# Mutating a nanobody against a Chloroflexota metallopeptidase family protein

Our target was a metallopeptidase family protein from Chloroflexota, possibly just one domain of it.

Target sequence: MISISREQFESLVREALSQLPNEVRNHLNNVDVVVDGSASTSQLVGTGIPNEMELLGLYEGIPLTERYGYDLVLPDKITLFQKPIETICETQEQITEEIKATIVHEIGHHFGIDDDRLHNLGL

Starting nanobody, numbered sequentially along the chain: QWQLVESGGGLVQAGGSLRLSCTASGFTVRGNLMGWYRQTAGNEREWVAFIFRGGSLNYADSVKGRFTISRDNAKNTVYLQMNSLKPEDTAVYYCATIEHGRPFYISWGQGTPVTVSS

All structures and binding changes here were computed from predicted interfaces, not measured.

## Y105→V

We begin in the binder's CDR3 with Y105→V, where tyrosine rested against target I49 and L55. Predicted affinity fell sharply. No reliable pose emerged, but valine may have been too short to reach that hydrophobic pair.

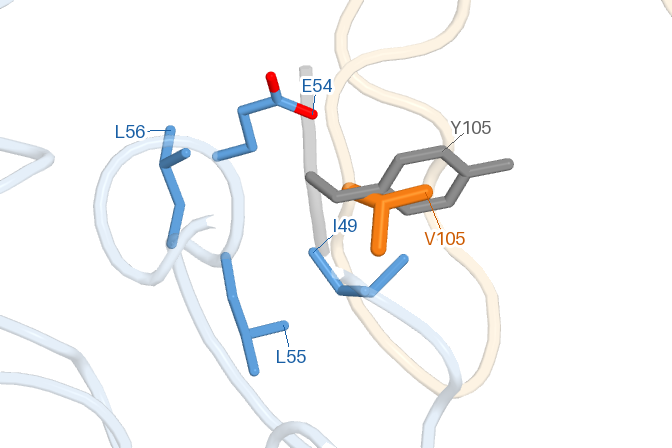
Y105→V near target I49, E54, L55 and L56, with the old side chain gray, the new one orange and target residues blue. Here and below, any dashes link polar atoms that lie close in one sampled model; the description keeps to bonds found in a majority of the models.

## R30→N

In CDR1, R30→N replaced an arginine that hydrogen-bonded to target H119. The modelled interaction was far weaker than that of the parent sequence, our best design so far. This variant could not be placed with confidence either; perhaps asparagine lacked the reach.

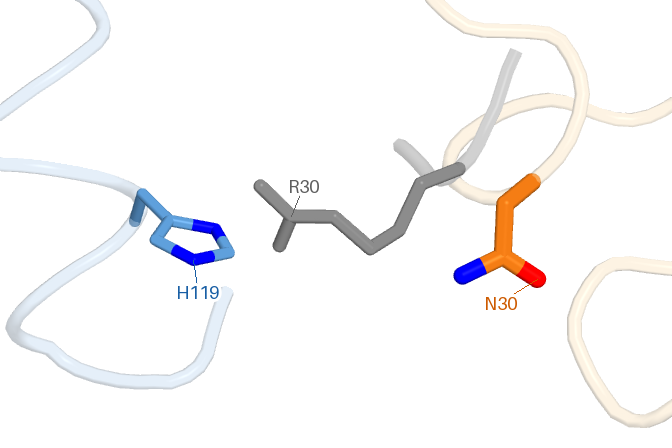
R30→N beside target H119.

## G54→S/F104→A

Next came G54→S/F104→A. In CDR2, G54 had no lasting contact, while F104 in CDR3 paired its backbone with target L56 and G57 and leaned on both and on T102.

This variant was predicted to bind more strongly and became the parent sequence. S54 hydrogen-bonded to target E97 through both backbone and side chain. A104 kept the backbone pairing, which needs no ring, and binder H100 gained contacts with target E98 and T102. The new bonds or the extra room could have helped, but neither mutation was tested alone.

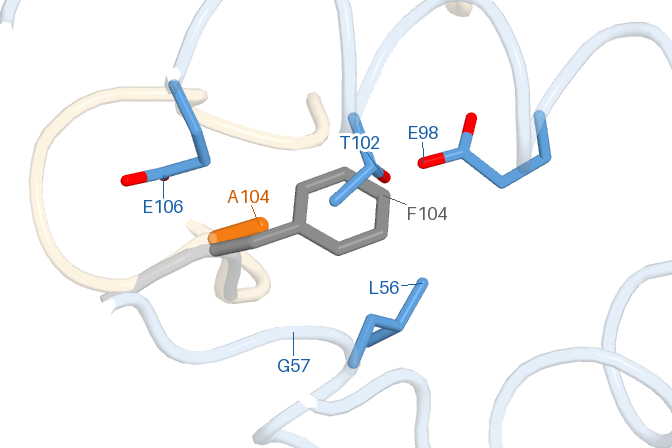
F104→A among target L56, G57, E98, T102 and E106.

## S56→W

S56→W exchanged a CDR2 serine that hydrogen-bonded to target Q94. Afterwards, the binder was expected to bind much more loosely. There was no dependable pose to inspect, though a bulky indole plausibly crowded a site suited to a small hydroxyl.

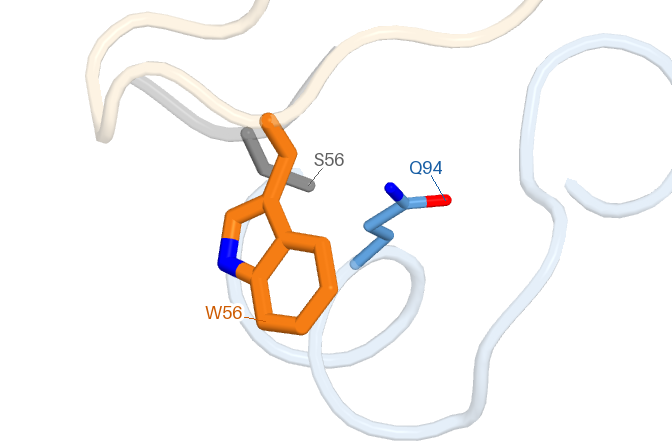
S56→W beside target Q94.

## L33→F

Back in CDR1, L33→F replaced a leucine that only grazed target I88 and E98. Computed affinity improved, and the mutation was carried forward. F33 settled against target I88, binder F52 gained target I88 and E90, and binder W47 reached target M1. Binder F50 left I88, however, and two contacts with target E97 disappeared, so the gain may reflect repacking of the whole patch.

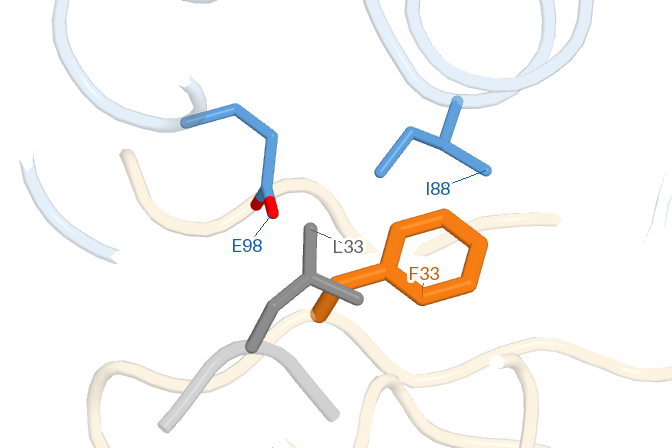
L33→F near target I88 and E98.

## G101→Y/P103→L

G101→Y/P103→L altered two CDR3 residues: glycine had brushed target E106 and H109, and proline had lain against target T47, L55 and L58. The predicted interaction roughly matched that of the parent sequence, which we kept. Y101 met target H109, while L103 traded target L58 for I49 and made a backbone hydrogen bond to E106. New contacts, then, need not bring a net gain.

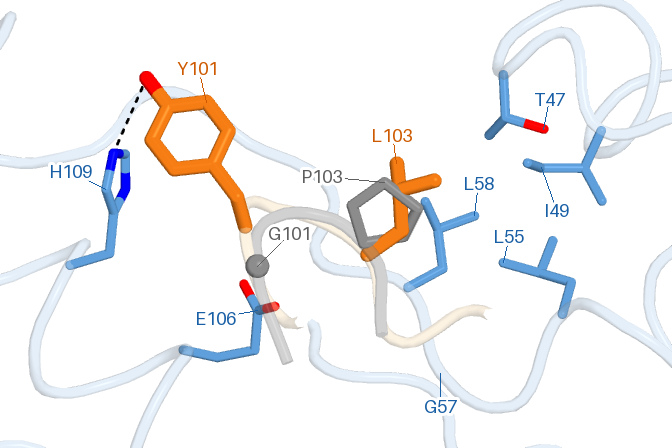
G101→Y/P103→L with target residues including T47, I49, L55, E106 and H109.

## H100→F/P103→I

H100→F/P103→I replaced that same proline and a histidine that hydrogen-bonded to target E98, touched A101, T102 and H105, and bonded through its backbone to H109. The variant was modelled as binding less strongly than the parent sequence. F100 kept the packing but lost both hydrogen bonds, and I103 swapped target L58 for I49. Losing histidine's polarity may have mattered, though we cannot separate the two mutations.

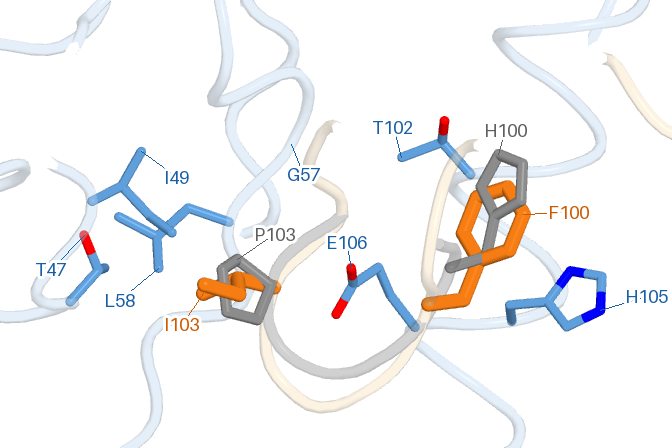
H100→F/P103→I with target residues including T47, I49, T102 and H105.

## R102→K

R102→K kept the positive charge of a CDR3 residue lying against target H109. The binder was expected to bind about as before, and arginine stayed. Lysine hydrogen-bonded to target H110 instead, apparently an even trade.

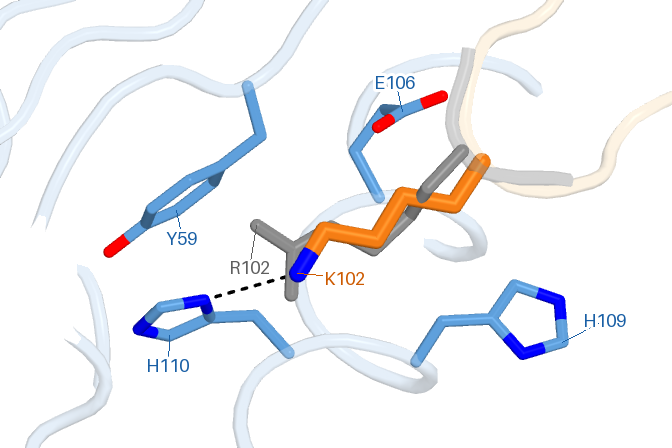
R102→K near target Y59, E106, H109 and H110.

## F52→M/I98→L

Now consider F52→M/I98→L. In CDR2, F52 covered target I88, C89 and E90; in CDR3, I98 bridged target L56 and I88. Predicted affinity dropped steeply. M52 merely skimmed target I88 and Q94, and L98 retained only L56. Both replacements were hydrophobic, which suggests that shape mattered in at least one of these places.

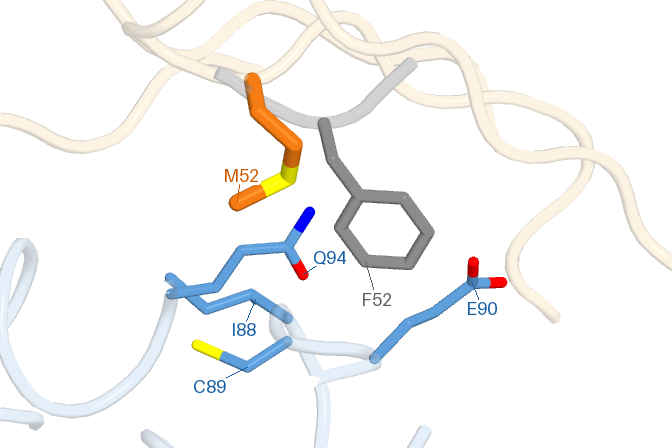
F52→M near target I88, C89, E90 and Q94.

## N58→S/P103→G

N58→S/P103→G shortened a CDR2 asparagine that scarcely reached target M1 and removed the proline resting on target T47, L55 and L58. The computed interaction was stronger, making this the parent sequence. S58 hydrogen-bonded to target E90. G103 made only glancing contacts, while binder Y105 gained target L55 and binder H100 lost its bond to target E98. The serine's bond, a more flexible loop, or both could account for the gain.

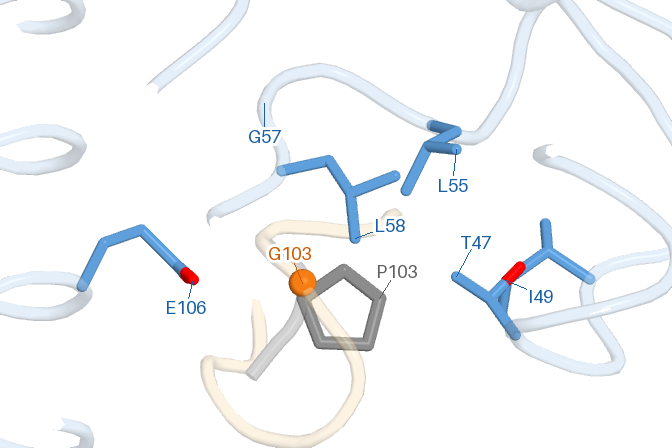
P103→G among target T47, I49, L55, G57, L58 and E106.

## F52→I

F52→I changed just the phenylalanine, which by now sat against target C89, E90 and Q94. This variant was predicted to bind far less strongly than the parent sequence. Isoleucine held only Q94, and binder I98 lost target I88. Taken with the methionine variant, this suggests that the surface suited a broad, flat ring.

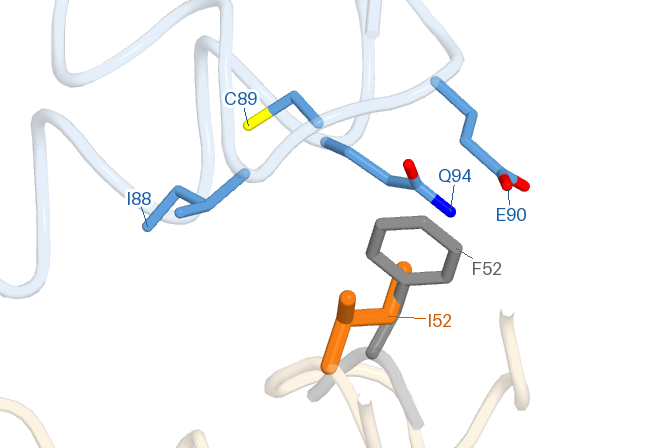
F52→I near target I88, C89, E90 and Q94.

## I98→H/A104→Y

I98→H/A104→Y replaced the isoleucine spanning target L56 and I88, and the alanine whose backbone bonded to target L56, G57 and E106. The binder was then expected to hold on much more loosely. Without a trustworthy pose, we can only suspect that polar histidine suited its hydrophobic neighbours poorly, or that tyrosine crowded the strand pairing.

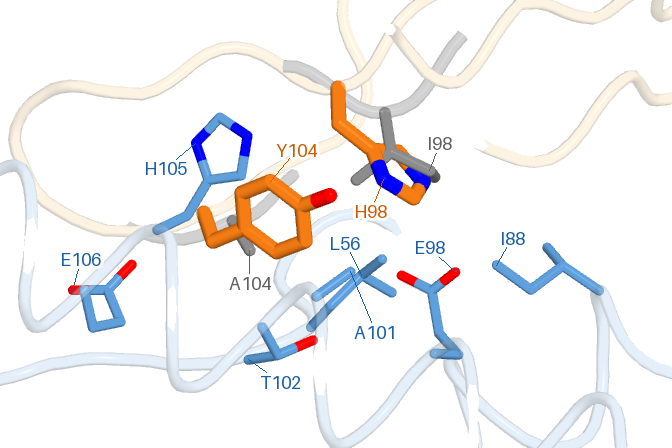
I98→H/A104→Y with target residues including L56, I88, T102 and E106.

## R53→M

In CDR2, R53→M replaced an arginine that lay against target E98 and formed a salt bridge with it. Modelled affinity was greatly reduced. Methionine found target A101, H105 and L123 and made a backbone bond to E97, but binder F50, F52 and I98 each lost a contact. The new packing probably could not make up for those losses and the missing charge beside an acidic helix.

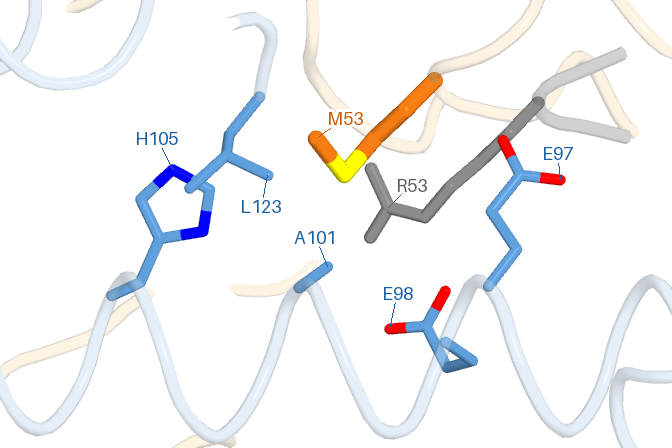
R53→M among target E97, E98, A101, H105 and L123.

## S58→I

S58→I exchanged the serine that hydrogen-bonded to target E90. The predicted interaction was far weaker than that of the parent sequence. Isoleucine made only faint contact with target M1, and its lack of a hydroxyl for E90 is a likely reason.

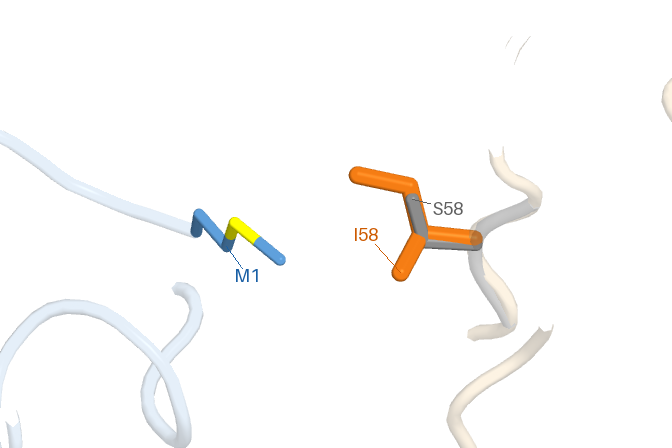
S58→I near target M1, with the old binder laid onto the new pose.

## F33→D/S58→N

F33→D/S58→N changed the ring resting on target I88 along with that same serine. The variant was computed to bind much less strongly. The pose shifted, and although N58 hydrogen-bonded to the backbone of target I88 and C89, D33 sat close to target E98. Repulsion between those negative charges is plausible, but both mutations may have contributed.

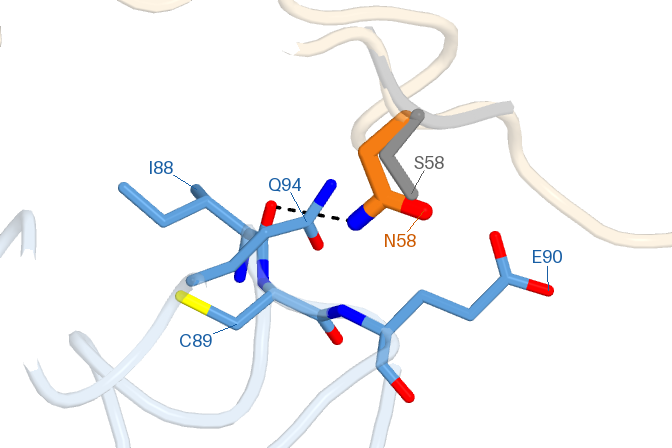
S58→N near target I88, C89, E90 and Q94, with the old binder laid onto the new pose.

## F33→L

F33→L put leucine back where phenylalanine touched target I88. The binder was now expected to bind more tightly, and the mutation was kept. Leucine again only grazed target I88 and E98, but binder W47 gained target T87 and I88, and binder F52 traded target E90 for E97. Binder R53 lost its salt bridge, so that bridge was apparently dispensable here. Since the opposite swap had helped earlier, the preference at position 33 seemingly depended on the intervening N58→S/P103→G.

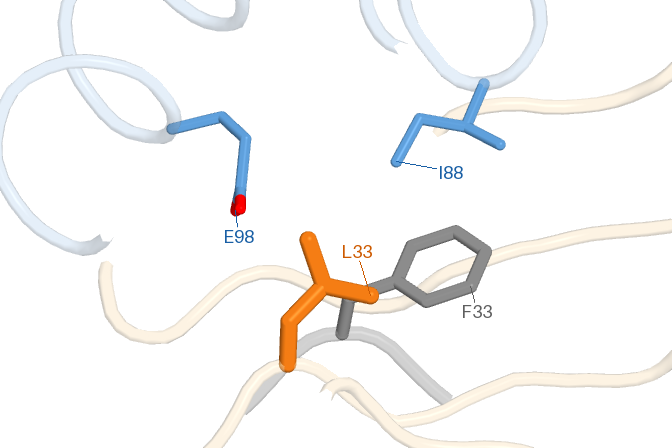
F33→L near target I88 and E98.

## G54→S/N58→S/P103→G/F104→A

That variant was the best overall, carrying these four mutations and predicted to bind far more strongly than the start.

Final sequence: QWQLVESGGGLVQAGGSLRLSCTASGFTVRGNLMGWYRQTAGNEREWVAFIFRSGSLSYADSVKGRFTISRDNAKNTVYLQMNSLKPEDTAVYYCATIEHGRGAYISWGQGTPVTVSS

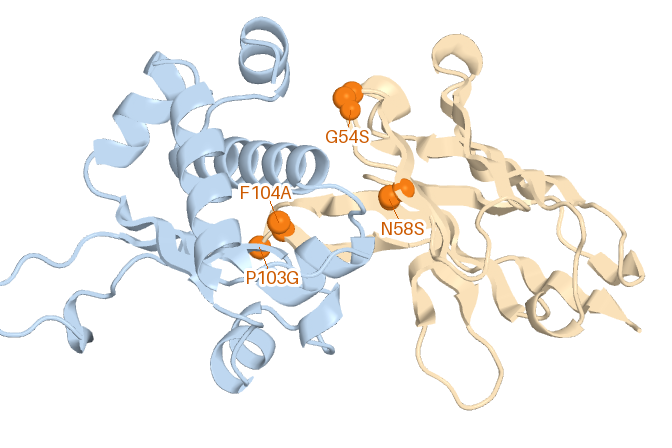
The final complex, with the target pale blue, the binder pale orange and side chains differing from the start as orange spheres.

So what does this target want? In CDR3, the predictions favored backbone pairing, from binder A104 to target L56 and G57 and from binder I106 to target E54. Around it, they favored hydrophobic I98 on target L56, aromatic Y105 on target I49, and polar H100 by target H105 and E106. Small residues at binder positions 103 and 104 did well, though each arrived with another mutation.

In CDR2, the predictions favored an aromatic ring at 52, arginine at 53, and serines at 54, 56 and 58, facing target E97, Q94 and the I88–E90 stretch respectively. Framework W47 added hydrophobic packing, and framework K64 formed a salt bridge with target E90. CDR1 did best with arginine at 30 and, depending on context, leucine or phenylalanine at 33.

The predictions argued against bulky hydrophobic residues at binder positions 56 and 58, against giving up the rings at 52 and 105 or the arginines at 30 and 53, and, less certainly, against an acidic side chain beside target E98.